Biochemist: The target is a DUF930 domain-containing protein from Labrys, possibly just one domain of it: MKSTLLSIALIALALTPALARQNSKSSRTEAGLAKLAPADRFQQACDIELMERLRHESRPYKPDSVIAYALGDPHVSGDTLEGDGGAFRSGGIWYQYSFTCEATPDRMKVISLEYRVGEAVPRDQWDSHGLSIH

The starting minibinder is: MSDKLLTPQDVAKFIKGNIDELAKSSPKFKEFVKKRDAEKVYEFIQNVFGGRKIDKESFSNLFDLYADIYLD

Co-folded model of the target and the binder:
């Protein structure tokens, strides 16, 4: 009996549980998006993608809420959702952002997301936009 | 008071902007959120809003979607 057979078996076993768990979590997110009407799905899929992008930026944002329609409604053109009325909360402060989000025709997956973080939203404007203080 | 339902975007905005703060201030509500008990979370929030009705199915779908993303 040689180490080559053991190495192949161990690699296969080590990969299978991780892939199954990752697929299960992705399946819950996909199932949740699929329950939404397509226009709402587009909006929520873009918000989820921006949340992930901000969490992984080298800059020090730690977002706990992203709302692409907080300050103004975005518009749809084909498979693109675009707006300049987004807001995200990081460290207890809401920041404005603009974005261009492209998704698949079924609105299940974001193909691309470009965004630009603007200025902090003045605190006296938070209530009028339904933005949480904490 | 209006009988009009909140839109799905209004519900999503409330979940993203407010549910975590309510969980910090109410241990009972925090327990419902941690258990992902959408029906109990809905009942608590609906009692708080009183006059403006949240569609239960829309709330449950959006809560289930956002529970793993925003609340953990």
């Amino acid at each position: 009996m040689k180490s080559t057979l053991l190495s192949i078996a161990l690699i296969a076993l080590a990969l299978t549980p991780a892939l199954a768990r990752q697929n299960s979590k992705s399946s819950r997110t996909e199932a949740g998006l699929a329950k939404l009407a397509p226009a709402d799905r587009f909006q929520q899929a873009c918000d989820i993608e921006l949340m992930e992008r901000l969490r992984h930026e080298s800059r020090p944002y730690k977002p706990d809420s992203v709302i692409a329609y907080a300050l103004g409604d975005p518009h749809v053109s084909g498979d693109t959702l675009e707006g300049d009325g987004g807001a995200f909360r990081s460290g207890g402060i809401w920041y404005q952002y603009s974005f261009t989000c492209e998704a698949t025709p079924d609105r299940m997956k974001v193909i691309s997301l470009e965004y630009r973080v603007g200025e902090a939203v003045p605190r006296d404007q938070w209530d009028s936009h339904g933005l949480s203080i904490h | 008071m209006s009988d009009k339902l909140l839109t799905p975007q209004d519900v999503a905005k409330f979940i993203k902007g407010n549910i975590d703060e309510l969980a910090k201030s109410s241990p009972k509500f925090k327990e419902f959120v941690k258990k992902r008990d959408a029906e109990k979370v809905y009942e608590f929030i609906q009692n708080v809003f009183g006059g403006r009705k949240i569609d239960k199915e829309s709330f449950s779908n959006l809560f289930d979607l956002y529970a793993d993303i925003y609340l953990d």

Structural biologist: All structures and outcomes here are computed predictions, with no laboratory measurement behind them.

Biochemist: What does K16P do? This lysine in the binder's first helix pairs with target D47, hydrogen-bonds with Q44, S65 and V66, and lies against I67.

Structural biologist: The variant is predicted to bind worse, with no reliable placement on the target. Proline probably both removes that polar network and strains the helix.

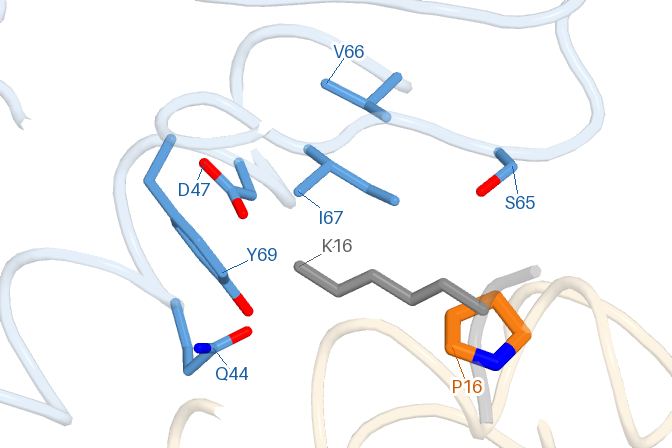
K16P overlaid on the earlier pose near target Q44, D47 and I67, with the old side chain gray, the new orange and target residues blue. Each close-up shows one of several predicted models, with close polar atoms joined by dashes; only those that persist from model to model count as bonds in the text.

Biochemist: And L65K, in the fourth helix? The binder's leucine rests against target G32, L33 and I48.

Structural biologist: Predicted binding is far worse, again without a trustworthy pose. A charge is probably costly on this nonpolar patch.

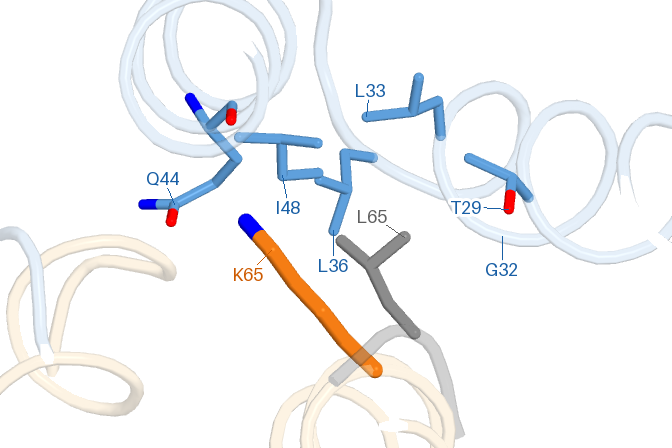
L65K overlaid on the earlier pose near target G32, L33 and I48.

Biochemist: Q9I replaces a first-helix glutamine that touches target Y69 and makes a backbone hydrogen bond with it.

Structural biologist: The prediction is essentially unchanged. Isoleucine loses the bond but keeps the packing, which may be most of what glutamine offers.

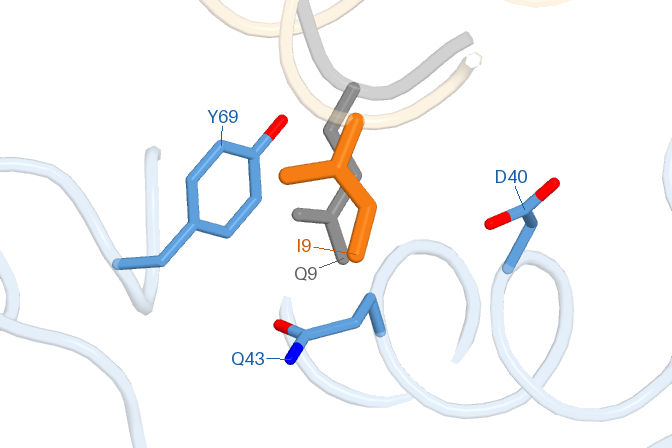
Q9I with target D40, Q43 and Y69.

Biochemist: What about I69V, where the binder's fourth helix meets target I48?

Structural biologist: It comes out far ahead in the prediction and becomes the reference. Valine still touches I48, and binder D72 gains a salt bridge to target R28. Perhaps the smaller side chain lets the helix settle more comfortably.

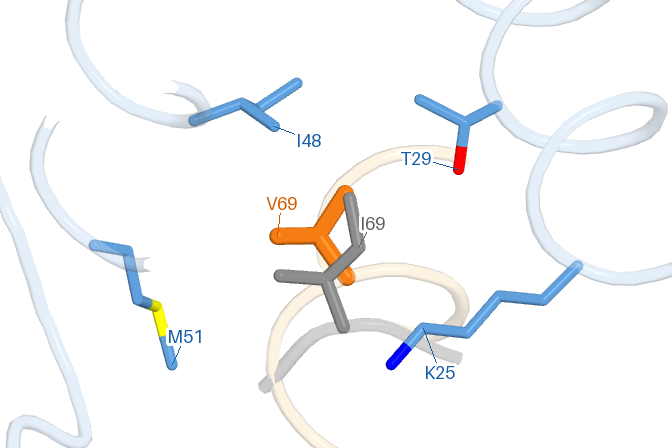
I69V with target T29, I48 and M51.

Biochemist: With valine in place, how does Q9R fare at that contact with target Y69?

Structural biologist: It is predicted to bind better, so the reference takes it on. Arginine keeps both interactions with Y69 and adds a salt bridge to target D73, the likely source of the gain.

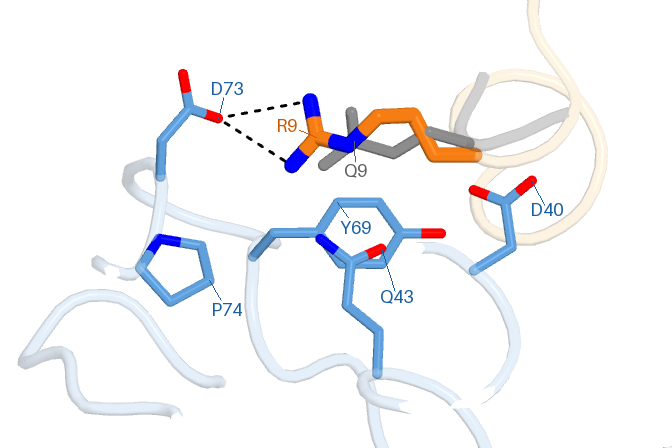
Q9R with target Y69 and D73.

Biochemist: N61I changes a fourth-helix asparagine lying against target K35.

Structural biologist: Predicted binding holds level, and asparagine stays. Isoleucine touches target L36 as well as K35, but binder L65 loses target G32, so the changes may cancel.

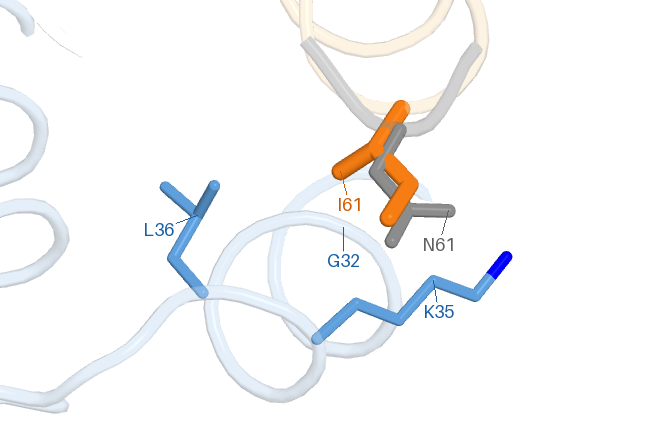
N61I with target G32, K35 and L36.

Biochemist: And Y70R? Near the binder's end, this tyrosine sits against target M51 and S65.

Structural biologist: That falls far behind in the prediction. Arginine forms a salt bridge and a backbone hydrogen bond with target D64, but gives up the ring's contacts and approaches the positive R89. The aromatic packing seems worth more than the new charge pair.

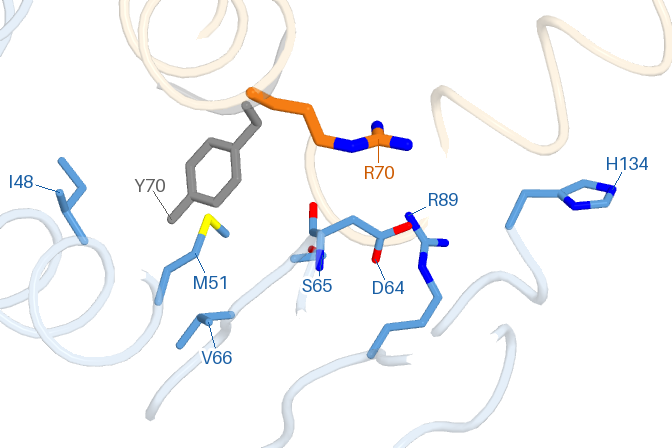
Y70R with target M51, D64, S65 and R89.

Biochemist: D20Q alters a first-helix aspartate that pairs with target R89 but also lies near the negative D64.

Structural biologist: The modelled binding is much worse. Glutamine keeps only a hydrogen bond to R89. A negative charge may suit this spot despite the neighboring acid.

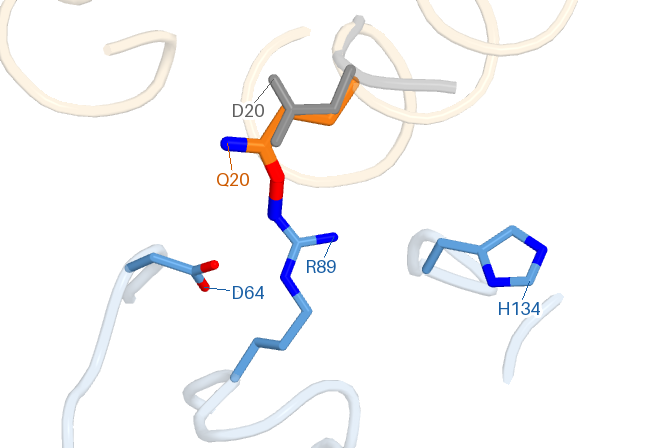
D20Q with target D64 and R89.

Biochemist: What happens with L65N? The binder's leucine now contacts target T29, G32, L33 and Q44.

Structural biologist: This step is predicted to bind far worse and yields no dependable pose. Asparagine is uncharged, so the problem it shares with lysine is probably the loss of a hydrophobic surface.

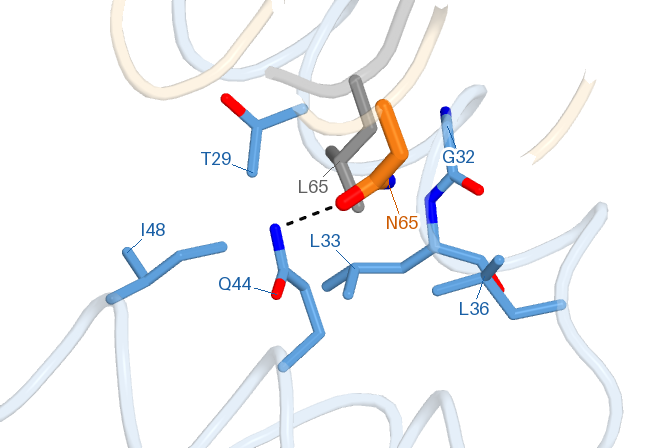
L65N with target T29, G32, L33 and Q44.

Biochemist: D20L puts a nonpolar residue where the binder's aspartate sits between target D64 and R89.

Structural biologist: In the prediction it lands far behind. Leucine lies against D64 and has no interaction with R89. A greasy side chain presumably fits poorly between charged groups.

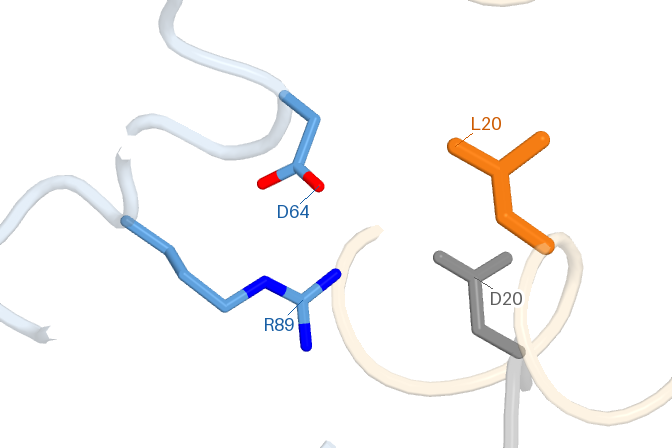
D20L with target D64 and R89.

Biochemist: How about R9I, replacing the binder arginine that reaches target Y69 and D73?

Structural biologist: Predicted binding drops sharply. Isoleucine retains the packing and backbone bond with Y69 but cannot pair with D73. Since isoleucine earlier matched glutamine, arginine's advantage appears to be its salt bridge.

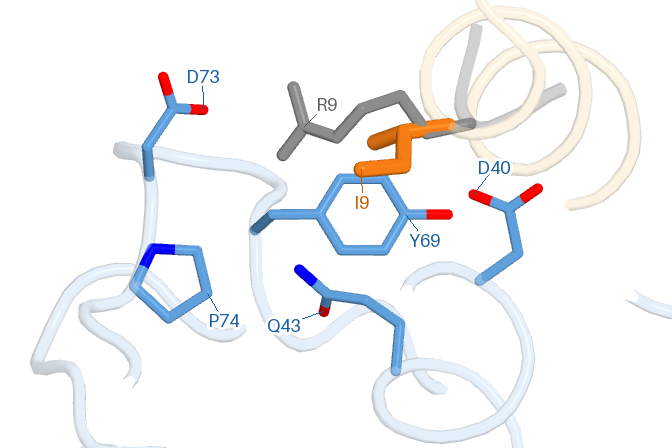
R9I with target Y69 and D73.

Biochemist: G17V adds a side chain in the first helix, where glycine only grazes target I67, R89, W94 and G130 through S132.

Structural biologist: This one comes out ahead in the prediction and is the new reference. Valine nestles against W94 and L131, with a backbone hydrogen bond to R89. It probably fills a vacant hydrophobic space, and the gain comes even though binder D20 loses its salt bridge to R89.

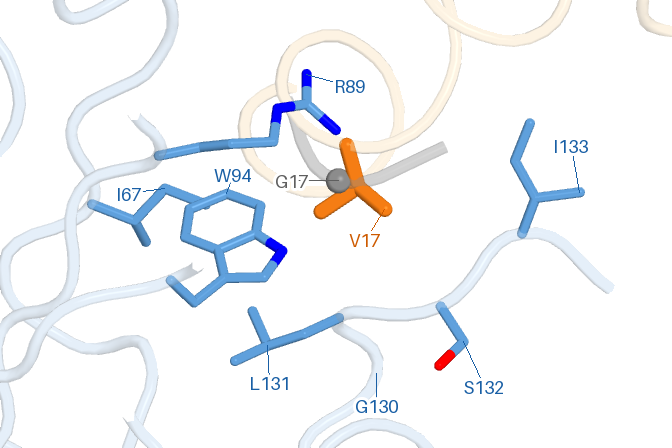
G17V with target R89, W94 and L131.

Biochemist: Then what does D20R do? The binder's aspartate is now left with just the like-charged target D64 nearby.

Structural biologist: It is predicted to bind worse, although arginine contacts D64 and forms a salt bridge with it. The contacts don't explain that. Aspartate's short shape or its charge near target R89 may still matter.

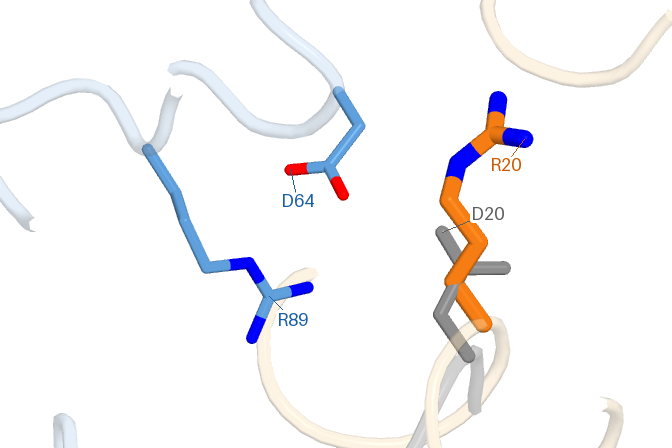
D20R with target D64 and R89.

Biochemist: V69I restores the binder's original residue. Valine currently touches target I48 and has a backbone hydrogen bond with R55.

Structural biologist: The reversal comes out behind in the prediction. Isoleucine keeps both and adds target T29, while binder Y70 shifts from target V66 toward D64. The extra bulk may nudge that tyrosine out of place.

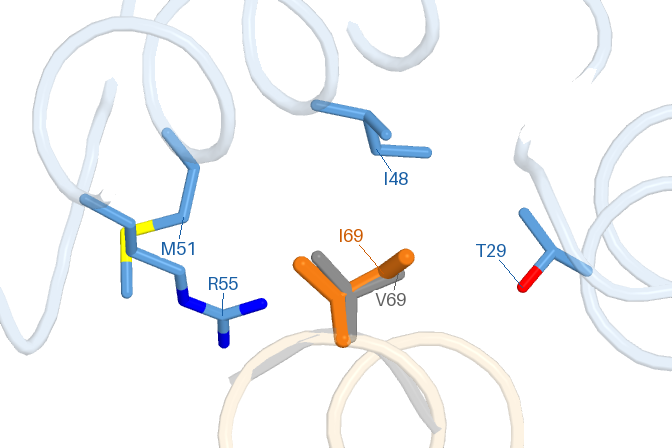
V69I with target T29, I48 and R55.

Biochemist: And V69L, for the same valine beside target I48 and R55?

Structural biologist: Leucine is predicted to bind far worse. It still meets I48, but the R55 bond disappears and binder Y70 loses target S65 and V66. The site seems to favor a small side chain that branches close to the backbone.

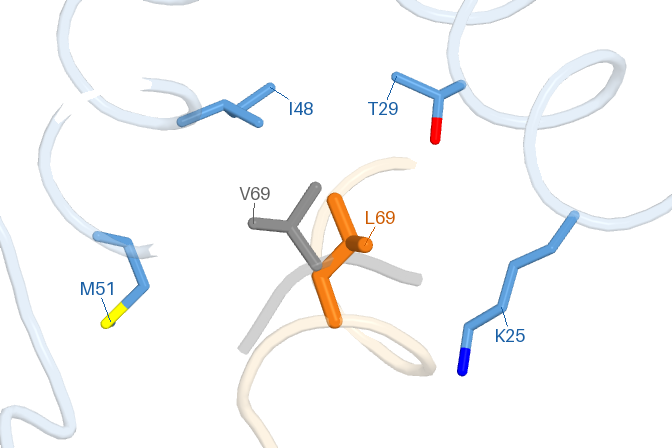
V69L with target T29, I48 and M51.

Biochemist: L65F puts a ring where the binder's leucine touches target T29, G32 and L33.

Structural biologist: The prediction places it behind. Phenylalanine keeps G32 and L33 and trades T29 for L36 and Q44, while binder N61 and L62 lose target K35 and L36. The ring probably suits the patch chemically but displaces its neighbors.

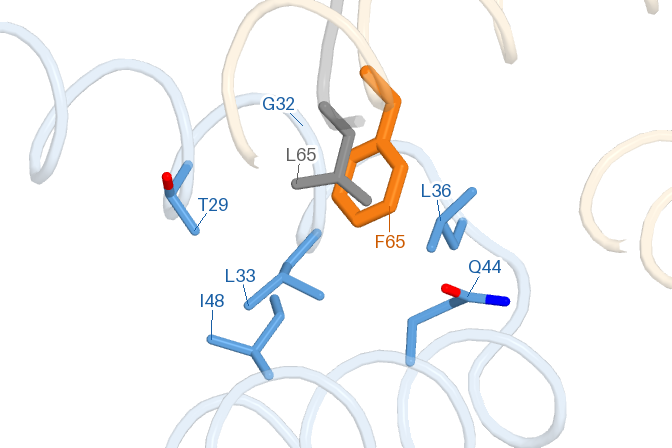
L65F with target G32, L33, L36 and Q44.

Biochemist: Which design is best overall?

Structural biologist: The one carrying Q9R, G17V and I69V, which has a confidently modelled interface and is predicted to bind far better than the start: MSDKLLTPRDVAKFIKVNIDELAKSSPKFKEFVKKRDAEKVYEFIQNVFGGRKIDKESFSNLFDLYADVYLD

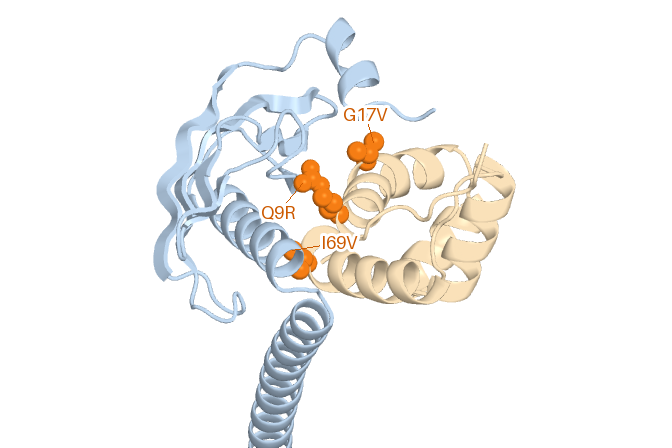
The final complex, with the target pale blue, the binder pale orange and side chains that differ from the start as orange spheres.

Biochemist: So what does this target want from a binder?

Structural biologist: The predictions favor two complementary helices. In the binder's first helix, they favor arginine at 9 to reach target D73, lysine at 16 for the network around target D47, and valine at 17 against target W94 and L131. Aspartate at 20 beats every replacement tried, for reasons that remain unclear.

In the fourth helix, they favor closely fitted hydrophobic residues: leucine at 65 on target G32 and L33, valine at 69 on target I48, and tyrosine at 70 on target M51. Binder position 61 accepts asparagine or isoleucine.

They argue against proline at 16, polar or bulkier residues at 65, larger ones at 69, and exchanging the ring at 70 for a charge. A new salt bridge alone does not guarantee better predicted binding.